A lone arginine stands among the aspartates, glutamates and leucines of a largely helical site on the target, a DUF302 domain-containing protein from Pseudomonadota.

Target sequence: MRKIVRIRSPWLVLLACLPMLLPVSASHAEGMTIADTVYKLPLEEGVSTDDAVDSMLLRANALNFKLVARLPLSQELEAMGVPTKRIEIFQFCDARIAAQMIAENLDFSAYLPCRITLIEDQAGKPWLVTLDLNKVIQMADLPPALMEMATKVRDTMNEIMAAGASGDL

Starting minibinder, 67 residues: QPGLSKAERFAAQLKIALGDPGMLTPEQLDRIRRRLERFLRLPAGRDPRLRYAYEAVLEQVRAEAAR

Modelled complex:
Amino acid sequence: MRKIVRIRSPWLVLLACLPMLLPVSASHAEGMTIADTVYKLPLEEGVSTDDAVDSMLLRANALNFKLVARLPLSQELEAMGVPTKRIEIFQFCDARIAAQMIAENLDFSAYLPCRITLIEDQAGKPWLVTLDLNKVIQMADLPPALMEMATKVRDTMNEIMAAGASGDL
Amino acid sequence: QPGLSKAERFAAQLKIALGDPGMLTPEQLDRIRRRLERFLRLPAGRDPRLRYAYEAVLEQVRAEAAR
């Protein structure tokens, strides 16, 4: 009686199937990064960060898009003795649109109010940075009436961004 | 009206802001004034419609700064 069937062990078969392990990676979104979710504009040459703020706030006011908060993060750091390049966050809201969006789906409250960050990068280059509202709208699967409102908010935010980045008065 | 020029729309926008107490600080008014004066010295500022619109705005900014 020959018991040489040790060569028929199940774990040898498992090794032979190793190439069949597809990368069932938890890597969702085909390598989505934070950068994929943002829209940003550099300030145009000769536009100071103060000029960008002036142009941005004038345009928002004219569009009846209320500035609800202004968060001077870099000033707080400098008051603590930490030298910091400029970082300031501006929050805008149309309260009537926001209320309708939240009534449809409370998850929208995590995306509101809309924010624009004025920031100097490590090289001192100034940017305006916001959430890419095209991606948010694509994910949201909105009813037609709310789609129209969300599109108007997107266009308003893009116009404020463009006015700030160009220094257009 | 969709035919309102960019300069005329901006002039109207700034007029709204100048009518809102505390909307513009003295530093902001001074920056806006200097930018308008620089624009009016450029070749683009020679377009009669643009010049007319921006000169009207500059007059308002100067009047507000003098208060």
């Amino acid at each position: 009686m020959r018991k040489i069937v040790r060569i028929r062990s199940p774990w040898l078969v498992l090794l032979a199937c190793l190439p069949m392990l597809l990368p069932v990676s938890a890597s969702h979104a085909e390598g989505m990064t934070i950068a994929d979710t943002v829209y940003k504009l550099p300030l145009e040459e000769g536009v100071s960060t103060d000029d960008a703020v002036d142009s941005m706030l004038l345009r928002a006011n004219a569009l009846n898009f209320k500035l609800v908060a202004r968060l001077p993060l870099s000033q707080e750091l400098e008051a603590m003795g930490v030298p910091t390049k400029r970082i300031e966050i501006f929050q805008f809201c149309d309260a009537r649109i926001a209320a309708q969006m939240i009534a449809e789906n409370l998850d929208f409250s995590a995306y509101l109010p809309c924010r624009i960050t004025l920031i100097e990068d490590q090289a001192g280059k100034p940017w305006l940075v916001t959430l890419d509202l095209n991606k948010v709208i694509q994910m949201a699967d909105l009813p037609p009436a709310l789609m129209e409102m969300a599109t108007k908010v997107r266009d308003t935010m893009n116009e404020i961004m463009a006015a700030g980045a160009s220094g257009d008065l | 009206q969709p035919g309102l020029s960019k300069a005329e729309r901006f002039a109207a926008q700034l007029k709204i802001a100048l009518g809102d107490p505390g909307m513009l600080t003295p530093e902001q008014l001074d920056r806006i004034r200097r930018r308008l004066e620089r624009f009016l010295r450029l070749p683009a500022g020679r377009d009669p419609r643009l010049r007319y619109a921006y000169e009207a705005v500059l007059e308002q900014v100067r009047a507000e700064a003098a208060r």

All structures and binding effects here are computed, not measured, and may be mistaken. Each trial mutates the reference, meaning the best binder so far, and mutations carry forward only when a variant becomes the new reference. The first reference is the starting design, which cannot be placed on the target with confidence.

## Trial 1: I32V

I32V shortens Ile32 in the binder's second helix, whose contacts are unknown at this stage. The mutation likely makes the binder looser than the reference. The variant also lacks a reliable placement, so no contact explains the loss.

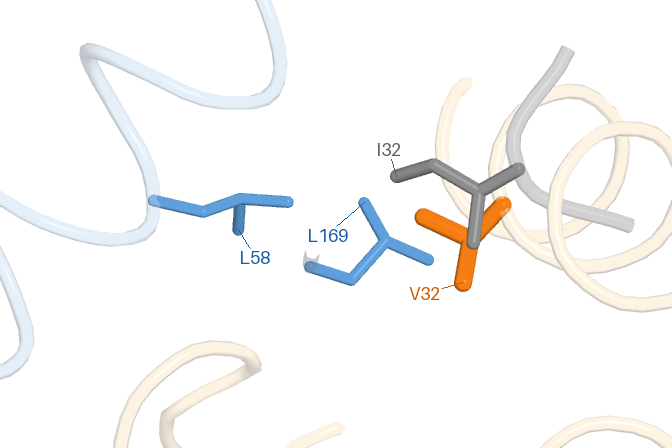
I32V near target Leu58 and Leu169, with the old side chain gray, the new one orange and target residues blue. Each close-up shows one of several predicted models, with close polar atoms joined by dashes; the text follows the consensus of the predictions, so the two can differ.

## Trial 2: L14F and R35E

L14F enlarges Leu14 in the binder's first helix, and R35E reverses the charge of Arg35 in the second; neither has assignable contacts. The variant shows a predicted loss of affinity. Its position stays uncertain, and the effects of the two mutations cannot be separated.

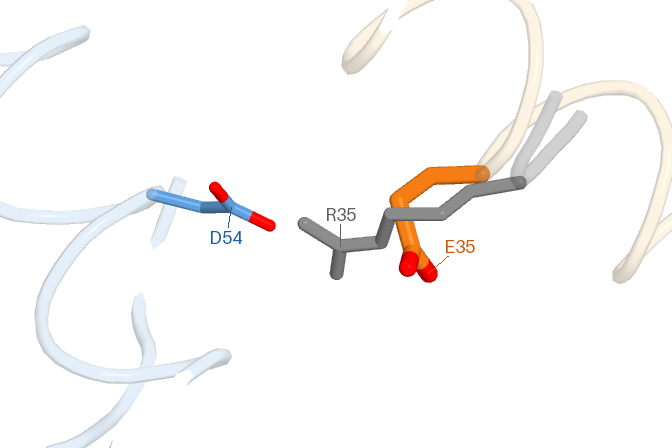
R35E near target Asp54, with the old binder superposed on the new pose.

## Trial 3: L14V

L14V puts a smaller, branched side chain in place of binder Leu14, still without a known partner. This is expected to strengthen the complex greatly. The binder now takes a definite position, with Val14 against target Leu58. Valine plausibly fits where leucine or phenylalanine is too bulky, although phenylalanine was not tried alone. The variant becomes the reference.

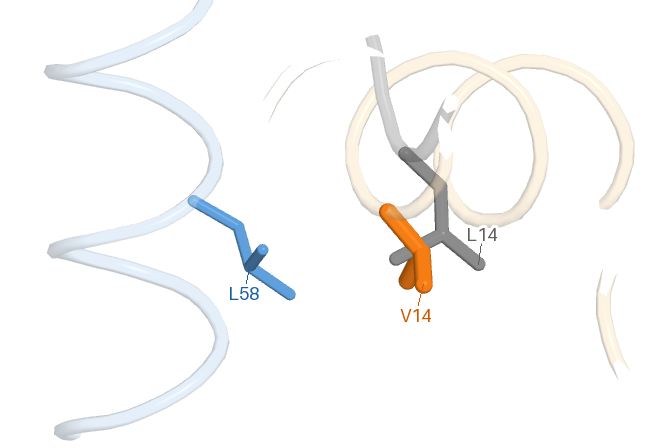
L14V beside target Leu58.

## Trial 4: D20T and R31K

D20T changes binder loop residue Asp20, which grazes target Asn61. R31K changes Arg31 in the second helix, which rests on target Asp50 and forms a salt bridge with Asp54. Together they likely make a much looser binder. No dependable pose remains. Lysine keeps the charge but may lack arginine's reach and hydrogen-bonding geometry, though the loop mutation could also be responsible.

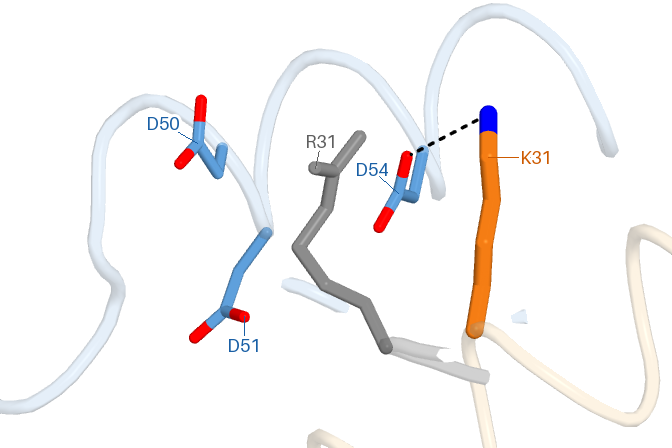
R31K with target Asp50, Asp51 and Asp54.

## Trial 5: K6A

K6A trims Lys6, in the binder's first helix, where it lies against target Leu169. Predicted affinity falls sharply. The variant cannot be placed reliably, perhaps because alanine is too short to cover that leucine as lysine's hydrocarbon stem does.

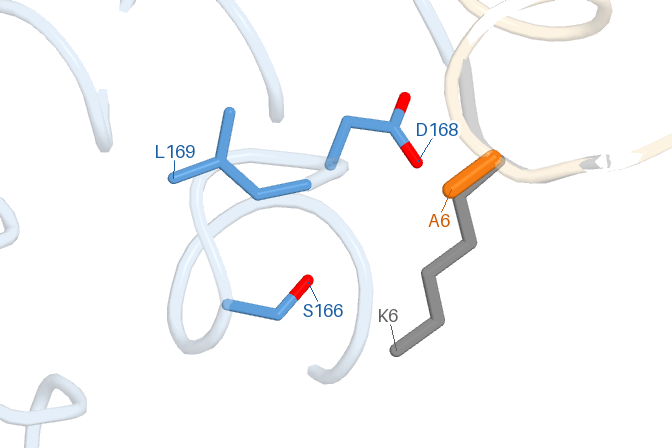
K6A overlaid on the earlier pose, with target Ser166, Asp168 and Leu169.

## Trial 6: Q13K

Q13K adds a positive charge to the binder's first helix. Gln13 contacts target Leu58, Arg59 and Ala62, and hydrogen-bonds to Arg59 and Asp168. The mutation is expected to weaken the complex severely. The modelled interface loses definition. Lysine cannot accept a hydrogen bond from Arg59 and probably repels it.

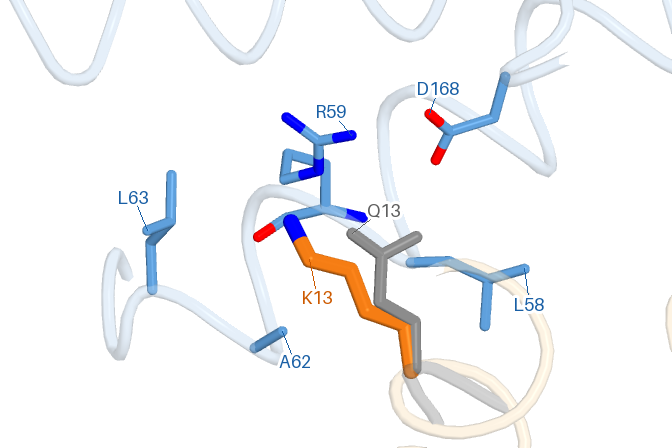
Q13K overlaid on the earlier pose, with target Leu58, Arg59, Ala62 and Asp168.

## Trial 7: R9D and Q28Y

R9D reverses the charge of Arg9 in the binder's first helix, close to the similarly charged target Arg59. Q28Y replaces Gln28 in the second, which hydrogen-bonds to target Asp54. The pair likely leaves the binder far looser than the reference. New contacts cannot be assigned. Losing the glutamine's hydrogen bond may matter, but so may losing the arginine.

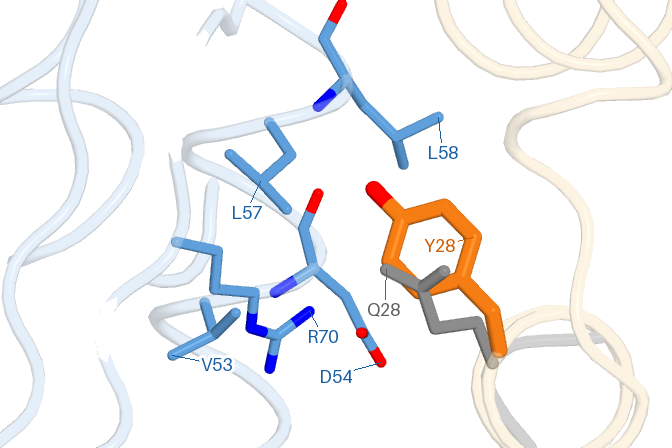
Q28Y overlaid on the earlier pose, near target Asp54, Leu57 and Leu58.

## Trial 8: R35Y

R35Y places an aromatic ring in the binder's second helix. Arg35 lies against target Asp51 and hydrogen-bonds to Ser55 and to the backbones of Asp51 and Gly167. The result is a large predicted loss of affinity. No trustworthy placement emerges, presumably because tyrosine's single hydroxyl cannot reproduce a network linking the target's helix and loop.

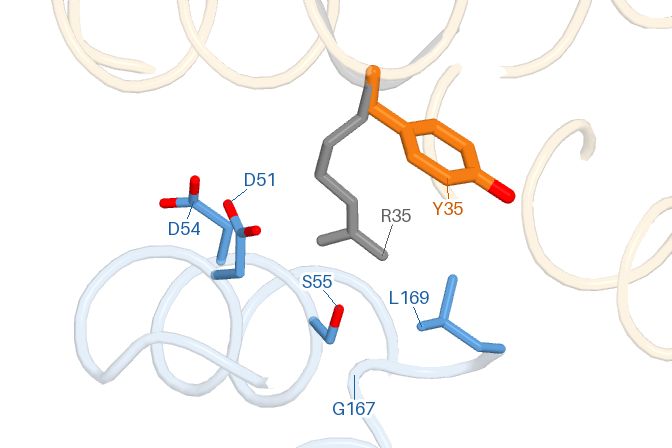
R35Y overlaid on the earlier pose, with target Asp51, Ser55 and Gly167.

## Trial 9: R9Y

R9Y exchanges binder Arg9, next to target Arg59, for an uncharged aromatic residue. The complex is expected to be much weaker. The binder's position becomes uncertain even though an apparent repulsion is gone, a result that the reference's contacts do not explain.

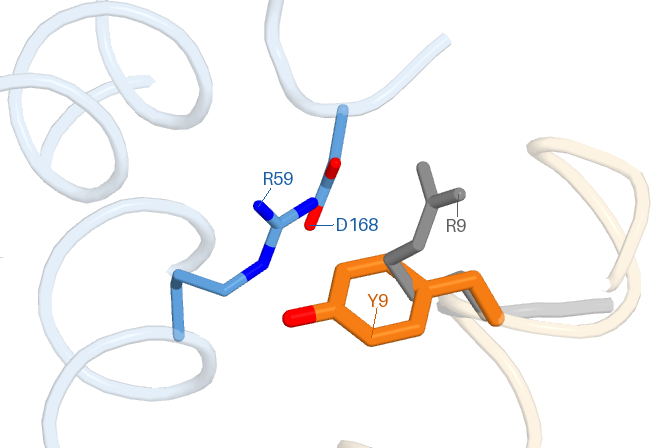
R9Y overlaid on the earlier pose, with target Arg59 and Asp168.

## Trial 10: R31H

R31H alters only binder Arg31, the partner of target Asp50 and Asp54. It likely loosens binding a great deal. The variant has no clear pose. Histidine is shorter and mostly neutral, so it probably cannot maintain the salt bridge. Read alongside the paired lysine variant, this suggests a need for both reach and charge.

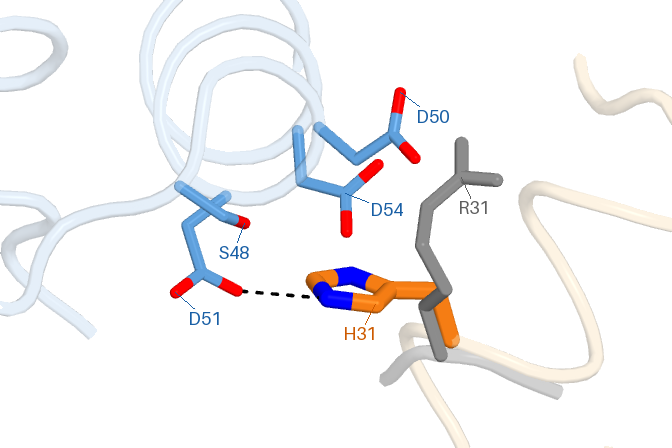
R31H with target Asp50, Asp51 and Asp54.

## Trial 11: R9M

R9M replaces binder Arg9 with a flexible, neutral chain near target Arg59. Computed affinity drops steeply, and the interface is unresolved. Aspartate (in a pair), tyrosine and methionine all fare poorly here, suggesting that arginine supplies something its proximity to Arg59 does not reveal.

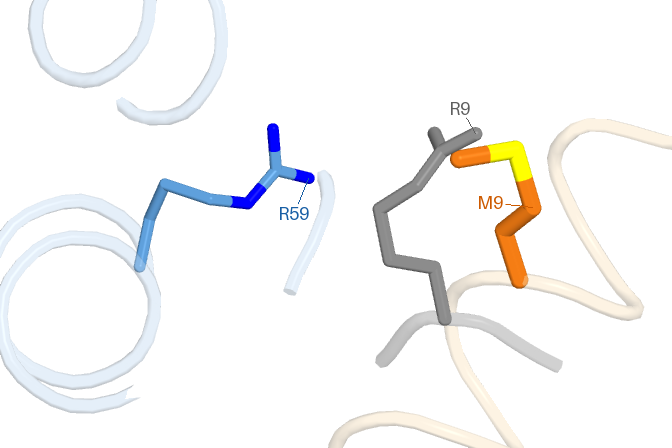
R9M beside target Arg59.

## Trial 12: K6P and I16E

K6P and I16E both fall in the binder's first helix, where Lys6 leans on target Leu169 and Ile16 brushes Asn61 and Ala62. They are expected to weaken the complex greatly. No firm contacts can be read. Proline may sacrifice lysine's packing, as alanine seems to, or disturb the helix, but the glutamate's share is unknown.

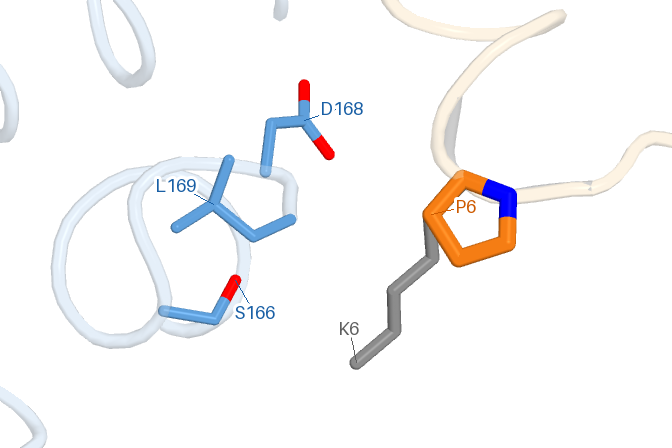
K6P overlaid on the earlier pose, with target Ser166, Asp168 and Leu169.

## Trial 13: L24M

L24M changes binder loop residue Leu24, which only skims target Leu58. The binder is likely looser than the reference. It adopts a different pose, in which Met24 has no lasting contact with the target. The branched leucine may help shape the loop for docking.

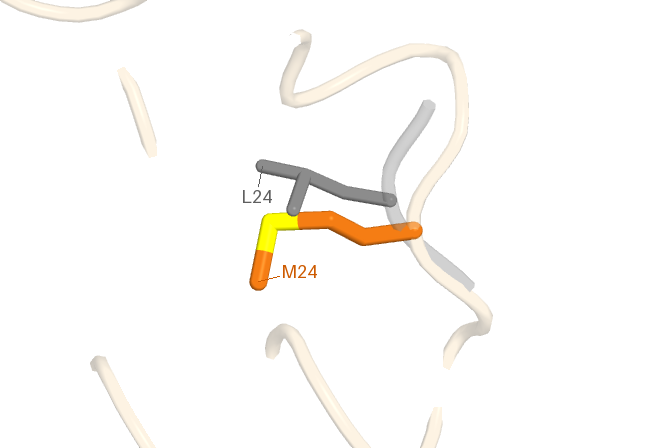
L24M with the old binder superposed on the new pose and no target residue close enough to draw.

## Trial 14: M23A

M23A cuts back Met23, which extends from the binder's loop onto target Leu57 and Asn61. The variant suffers a large predicted loss of affinity. It finds no convincing position, probably because a methyl group cannot cover the surface that methionine does.

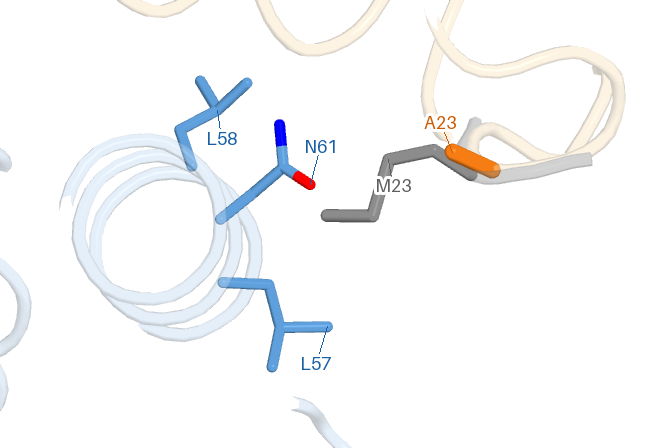
M23A overlaid on the earlier pose, with target Leu57, Leu58 and Asn61.

## Trial 15: Q13D

Q13D puts an acid in place of binder Gln13, which touches target Leu58, Arg59 and Ala62 and hydrogen-bonds to Arg59 and Asp168. The mutation is expected to make the complex much stronger.

Asp13 keeps the packing against Leu58 and Arg59 and forms a salt bridge with Arg59, while binder Lys6 gains contact with target Asp168. The bridge apparently outweighs the like charge of Asp168 near Asp13. Pairing with Arg59 would also explain why lysine fares so badly here. The variant, carrying L14V and Q13D, becomes the reference.

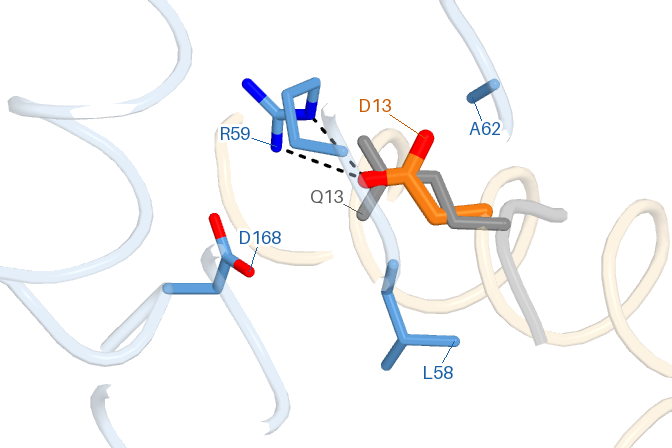
Q13D with target Leu58, Arg59, Ala62 and Asp168.

## Trial 16: A7P and Y54V

A7P changes Ala7 early in the binder's first helix, in faint contact with target Asp168. Y54V changes Tyr54 in the third helix, which has no persistent target partner. Together they likely make the binder tighter than the reference.

Pro7 only grazes target Asp168 and Leu169, and Val54 makes no steady contact. Elsewhere, binder Phe10 and Phe39 settle against Leu169, and binder Arg35 gains a salt bridge with target Asp51. This suggests an indirect improvement in fit, which cannot be credited to either mutation alone. Both are kept.

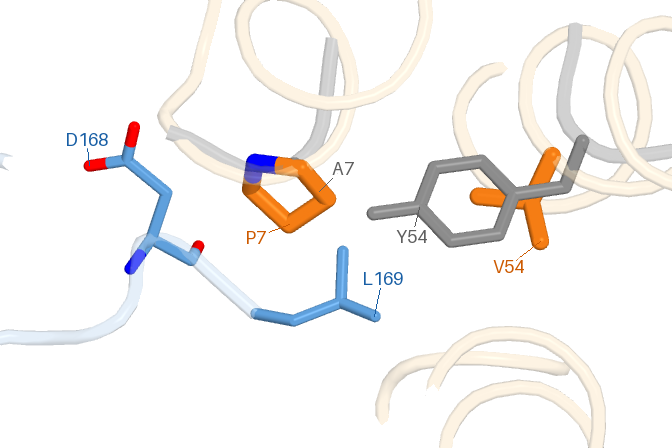
The A7P and Y54V variant with target Asp168 and Leu169.

## What the target favors

The best design overall carries A7P, Q13D, V14 in place of Leu14, and Y54V. Its interface is modelled with confidence, and it is predicted to bind far better than the start.

Final sequence: QPGLSKPERFAADVKIALGDPGMLTPEQLDRIRRRLERFLRLPAGRDPRLRYAVEAVLEQVRAEAAR

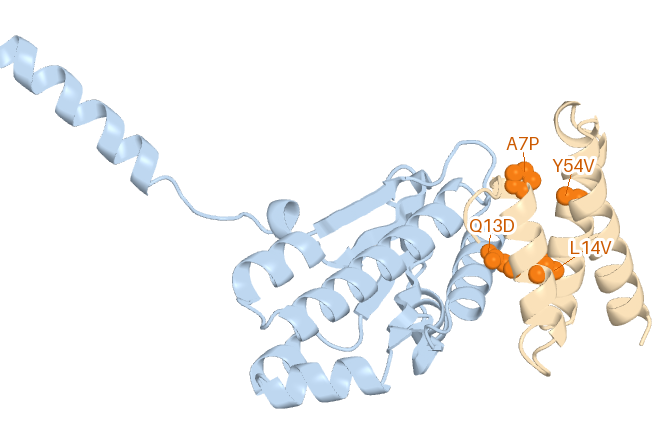
The whole final complex, with the target pale blue, the binder pale orange and side chains that differ from the start as orange spheres.

The predictions favor well-fitted hydrophobic cover for the target's leucines. Binder Phe10, Val14 and Ile32 surround Leu58, Phe10 and Phe39 meet Leu169, and Met23 lies across Leu57 and Asn61. Size matters in both directions: position 14 does best with compact valine, whereas shortening position 23 or 32 lowers predicted affinity.

Around this patch, they favor an acid at binder position 13 to pair with target Arg59, and arginines at 31 and 35 to engage target Asp54 and Asp51. They also favor keeping the binder's long Lys6 against the target's loop, its Leu24, and its Arg9. In the final model Arg9 packs against target Arg59 and forms a salt bridge with Glu159, which may explain why it resists replacement.

The changes to avoid, by these predictions, are a positive charge at binder position 13, bulk at 14, truncation at 6 or 23, and loss of the arginine at 9, 31 or 35, even where a neighboring like charge makes it look dispensable.